Scientist: The target is a bacterial T9SS type A sorting domain-containing protein: MKKFVFTFFILLSLANAKINLDVESTVIPKNQSAIIYAYSHKPSILSVYDNSGRIIYNFLNIGNNVYKLQLSKQGLYIIILKEKETNEMKKFILVLP

The starting nanobody, numbered sequentially along its chain, is: QVQLQESGGGLVEAGGSLRLSCLGSGLISSILSMGWFRQAPGKEREFVASISLRFGITNYADSVKGRFTISRDNAKNTVYLQMSSLKPEDTAVYYCAGARDFEFDVWGQGTQVTVSS

Backbone model:
Amino acid sequence: MKKFVFTFFILLSLANAKINLDVESTVIPKNQSAIIYAYSHKPSILSVYDNSGRIIYNFLNIGNNVYKLQLSKQGLYIIILKEKETNEMKKFILVLP
Amino acid sequence: QVQLQESGGGLVEAGGSLRLSCLGSGLISSILSMGWFRQAPGKEREFVASISLRFGITNYADSVKGRFTISRDNAKNTVYLQMSSLKPEDTAVYYCAGARDFEFDVWGQGTQVTVSS
């Protein structure tokens, strides 16, 4: 009983703290939407920066979502999914000429 | 300094539709996202839908995907929740909320939605 309850509590804790960020393709042609998969149990902020550090998108994510975002200029983009605490994940997308 | 006022709640039969409105006033430029939450009697308040005011990016709870649509009219400082294919389980007080950062910290007074079978 005690081992089972402890193991369950640990697993539930990890699930509640976990966020997940993925992209369908890290290299996309110009004029194709970036497809981004985001999961968070608590509110998190999804941010997209260009290689100059300029913010392109910044919005809340709650739960499991698929986003189709326009990245108009060629170049490298940084996608960050961050919770209020220390949990964050990063992905990169290169938009071809 | 942000105030939110819901309207459009009421009684509707199962399978019906309703459109909720949330009028914002005050320092709206400080709001990252607007959203809808609901609370049925004896239950915790749960997330329904949200929309980023600047980018129009939407999020939905799994229980309402395909049935509810959130939209915005920034010129009118208004966010809408179009509810379709309503079920008795959708019966709740619906709250409009605004998030300045990671948390929804601005709340309306709520509007009752009742779905009869």

Colleague: All structures and binding effects here are predictions rather than measurements.

Scientist: If F102M goes into the binder's CDR3, is the predicted complex more or less stable?

Colleague: Less stable. Methionine reaches the same target residues as phenylalanine: S44, I45, K82, E83 and K84. The contacts alone don't explain the drop, but a rigid ring may fit this surface better than a flexible chain.

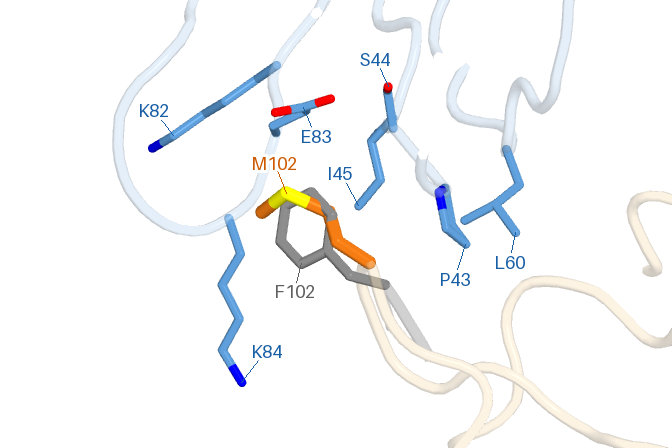
F102M near target I45 and K84, with the old side chain gray, the new one orange and target residues blue. Throughout, dashed lines are the polar contacts of just the one model drawn; the text follows the consensus of the predictions, so the two can differ.

Scientist: Does the F102V variant retain less predicted affinity than the running best?

Colleague: Yes, less. Valine touches target I45 and K84 but loses S44, K82 and E83, so it is probably too short to span the patch.

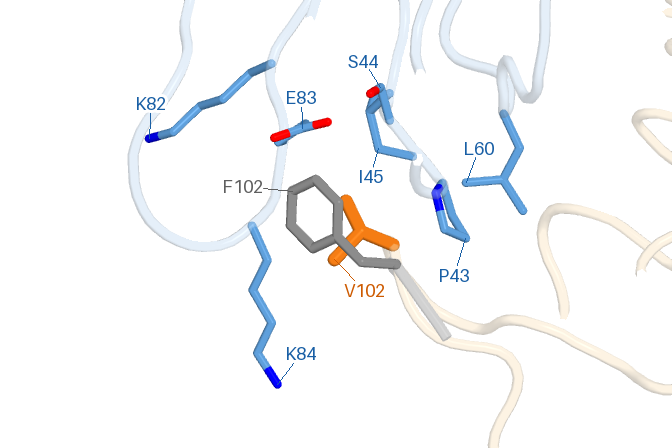
F102V near target S44, I45 and K82 to K84.

Scientist: What's the predicted effect of N59F, in CDR2, on binding?

Colleague: Strongly negative. The binder's asparagine hydrogen-bonds to target N65, Y67 and the L60 backbone. With phenylalanine, no reliable bound arrangement emerges, so crowding by the ring is only a guess.

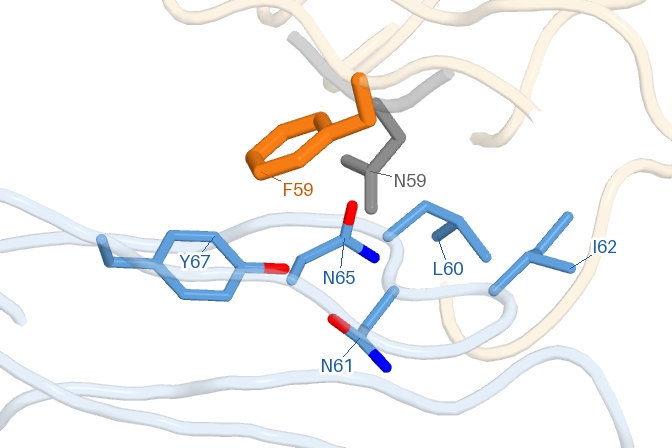
N59F near target L60, N65 and Y67.

Scientist: Should N59I be expected to bind worse than the running best?

Colleague: No, it should bind better. Isoleucine gives up those hydrogen bonds and rests against target N61, N65 and Y67. A medium-sized nonpolar side chain seems to suit this spot, perhaps because it sheds water more cheaply than an amide. N59I joins the running best.

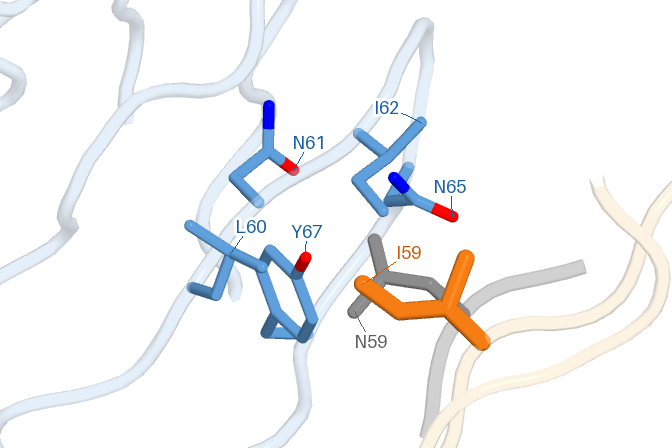
N59I near target N61, N65 and Y67.

Scientist: True or false: D101Q, in CDR3, is predicted to outperform the running best.

Colleague: False, it underperforms. Aspartate only grazes target I45 and L60, and glutamine grazes just L60. Such marginal contacts don't explain the loss.

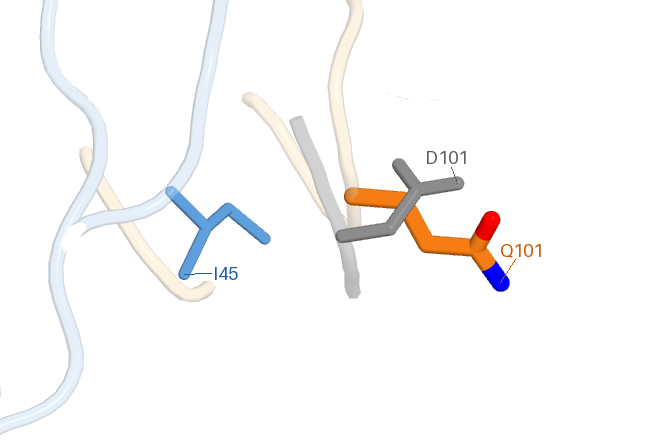
D101Q near target I45.

Scientist: With F55L, in CDR2, is modelled binding tightened or loosened?

Colleague: Greatly loosened, by the look of it. The binder's phenylalanine lies along target I56, Y57 and N58, while the leucine variant finds no convincing placement. That stretch of strand may need a broad, flat partner.

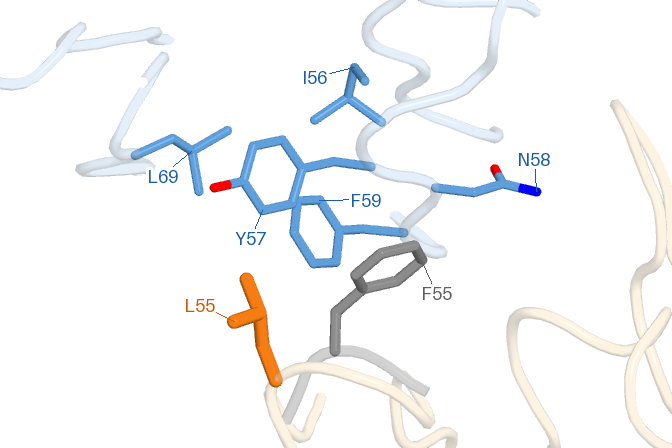
F55L near target I56, Y57 and N58.

Scientist: With L32F in CDR1, is the predicted complex more or less stable?

Colleague: Less stable. The ring meets target I45, F59 and L60, just as leucine does. Elsewhere, binder A99 gains contact with target L60, while binder F102 loses target S44. The extra bulk may shift the loops without covering new ground itself.

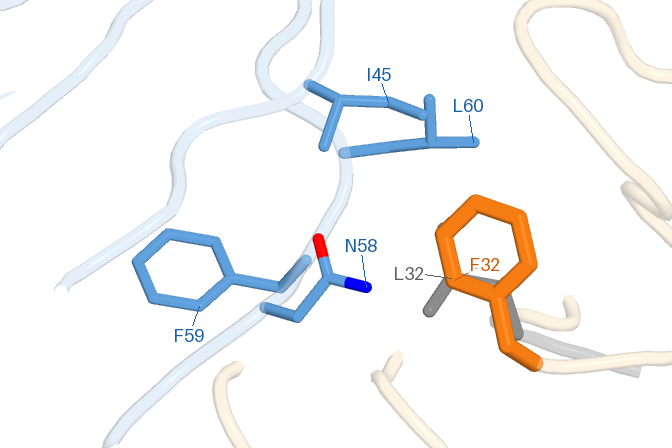
L32F near target I45, F59 and L60.

Scientist: Does A99F, in CDR3, retain less predicted affinity than the running best?

Colleague: No, it holds more. Alanine hardly reaches target L60, whereas phenylalanine settles against P43, I45 and L60, probably filling spare room over a hydrophobic patch. Other contacts shift too: binder L32 gains target N58, binder I59 gains L60, and binder F104 trades I62 for P43. The running best now carries N59I and A99F.

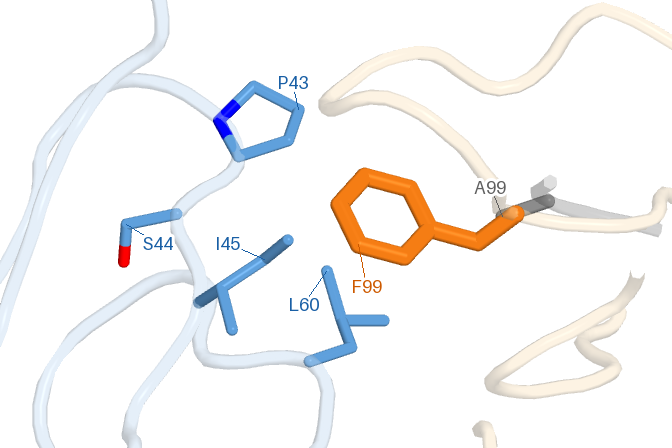
A99F near target P43, I45 and L60.

Scientist: What's the predicted effect of I59E on binding?

Colleague: Negative. Glutamate keeps target N61, N65 and Y67 and adds hydrogen bonds to Y67 and the I62 backbone, but it loses L60. Those bonds may not repay the cost of partly burying a charge.

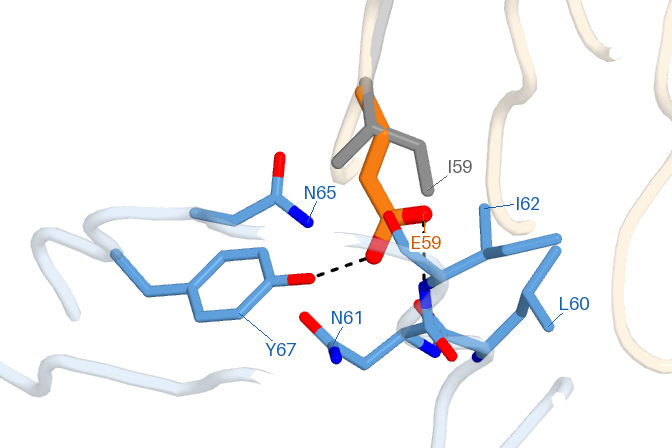
I59E near target L60, I62 and Y67.

Scientist: In deciding what to keep, should we expect F99S to bind worse than the running best?

Colleague: Yes, far worse. Serine loses target P43 and I45 and merely brushes L60. Binder L32 also comes away from target I45, N58 and F59, suggesting that the ring both covers the patch and helps seat CDR1.

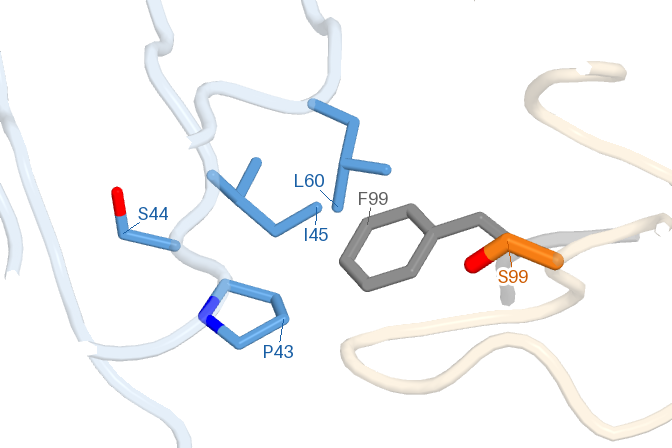
F99S near target P43, I45 and L60.

Scientist: True or false: I57V, in CDR2, would outperform the running best in predicted binding.

Colleague: False, they roughly tie. Valine keeps isoleucine's contacts with target F59 and Y67 and also touches target Y57. Either branched hydrophobic residue seems to suit these aromatic neighbors. The running best keeps isoleucine.

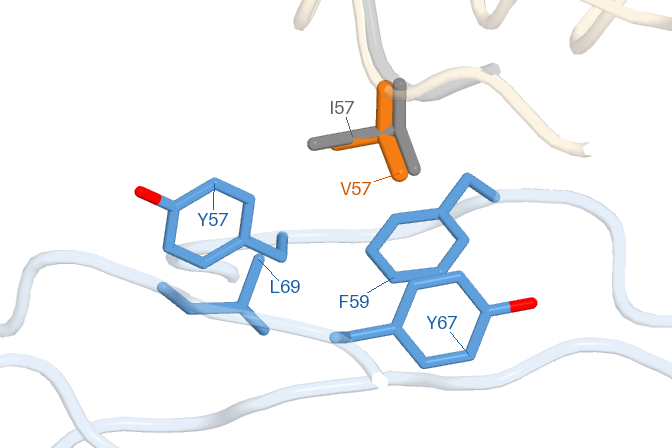
I57V near target Y57, F59 and Y67.

Scientist: With A99F now in place, does F55L tighten or loosen modelled binding?

Colleague: It loosens it, by the look of it. This candidate does settle on the target, but leucine touches only Y57, giving up I56 and N58. Being hydrophobic is apparently not enough without the ring's reach.

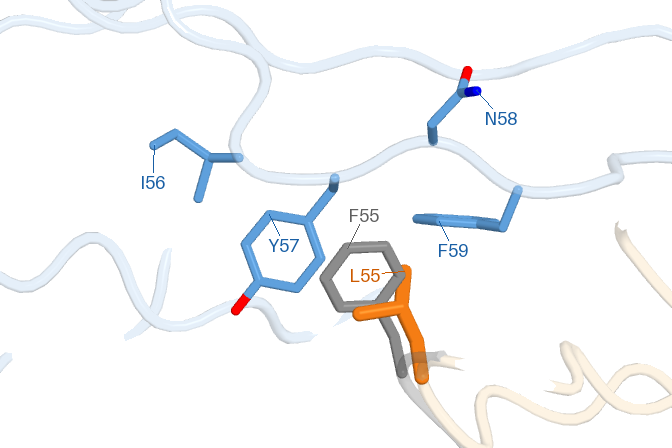
F55L near target I56, Y57, N58 and F59.

Scientist: If S33F goes into CDR1, is the predicted complex more or less stable?

Colleague: Much less stable. Serine sits against target L60, and phenylalanine extends to N58 and F59 as well. Binder S52 even gains a hydrogen bond to target N58. But binder L32 loses target I45, N58 and F59, so the ring seems to displace its own neighbor.

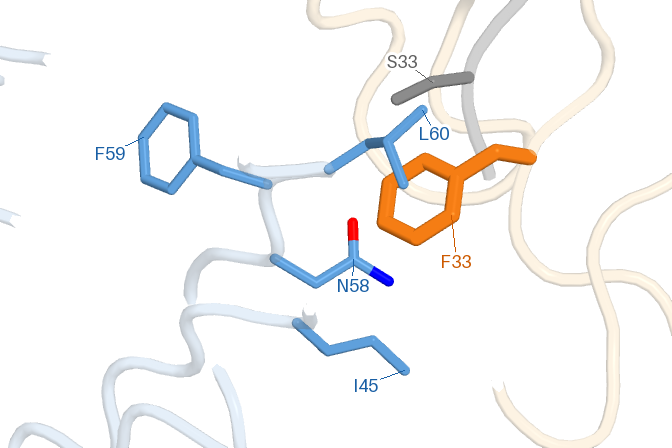
S33F near target N58, F59 and L60.

Scientist: Does F104M, in CDR3, retain less predicted affinity than the running best?

Colleague: Yes, far less. Phenylalanine rests on target P43 and L60, while methionine makes no lasting contact. Binder F99 also loses target I45, binder I59 loses L60, and binder L32 loses F59. The ring may brace the surrounding interface.

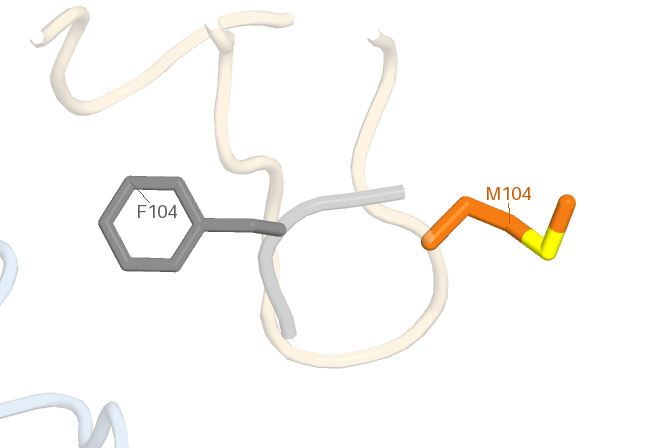
F104M, with the old binder laid onto the new pose and no target residue close enough to draw.

Scientist: What's the predicted effect of F55T on binding?

Colleague: Negative. Like leucine, threonine keeps target Y57 but misses I56 and N58. One is nonpolar and the other polar, so their shared shortcoming is probably the missing ring surface.

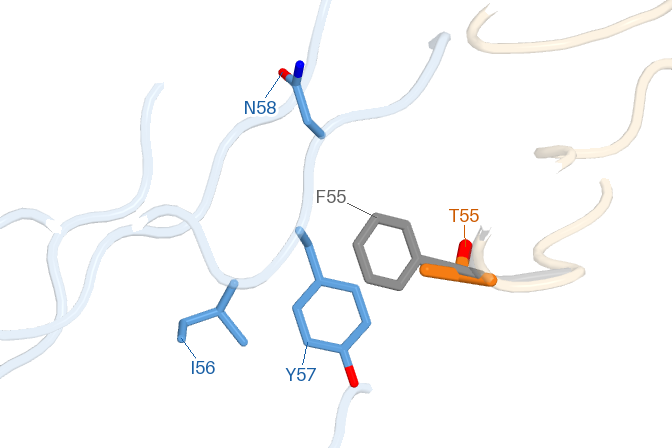
F55T near target I56, Y57 and N58.

Scientist: Alongside N59I and A99F, is F102V expected to bind worse than the running best?

Colleague: Yes, worse. Phenylalanine spans target I45, K82, E83 and K84, while valine holds only K84. The ring at binder position 99 doesn't appear to make this one dispensable.

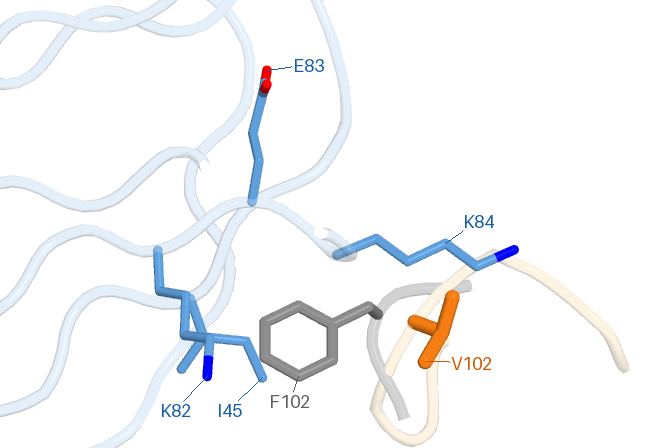
F102V near target I45, K82, E83 and K84.

Scientist: Which design comes out best overall?

Colleague: The one carrying N59I and A99F, which is predicted to bind far better than the start, with a confidently modelled interface: QVQLQESGGGLVEAGGSLRLSCLGSGLISSILSMGWFRQAPGKEREFVASISLRFGITIYADSVKGRFTISRDNAKNTVYLQMSSLKPEDTAVYYCAGFRDFEFDVWGQGTQVTVSS

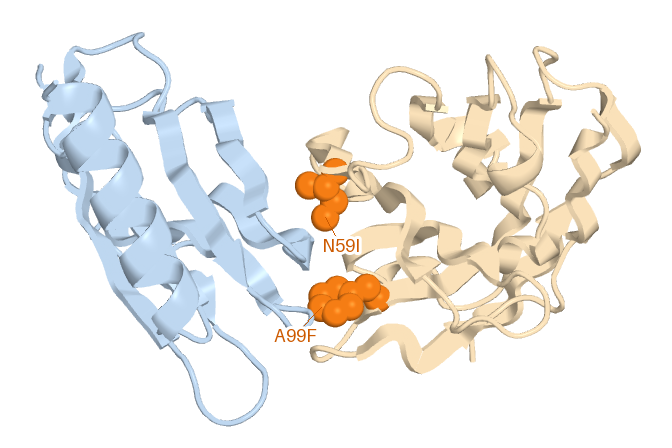
The final complex, with the target pale blue, the binder pale orange and the changed side chains as orange spheres.

Scientist: So what does this target want from a binder?

Colleague: The predictions favor well-fitted hydrophobic contact, much of it from aromatic rings. In CDR3, binder F99 and F104 cover the target patch formed by P43, I45 and L60, and binder F102 bridges from I45 to K82, E83 and K84. In CDR2, binder F55 lies along target I56 to N58. Every smaller or more flexible replacement for these rings fares worse.

Elsewhere, they favor moderate size: isoleucine at binder position 59 against target L60, N61, N65 and Y67, isoleucine or valine at 57, leucine at 32 and a small serine at 33. Binder F47 on target I62 and the salt bridge from binder E103 to target K84 persist, though no candidate edits them.

The edits to avoid, by these predictions, are phenylalanine at binder positions 32, 33 or 59, glutamate at 59 and glutamine in place of D101. Added contacts or hydrogen bonds can still come with weaker predicted binding when existing packing is lost.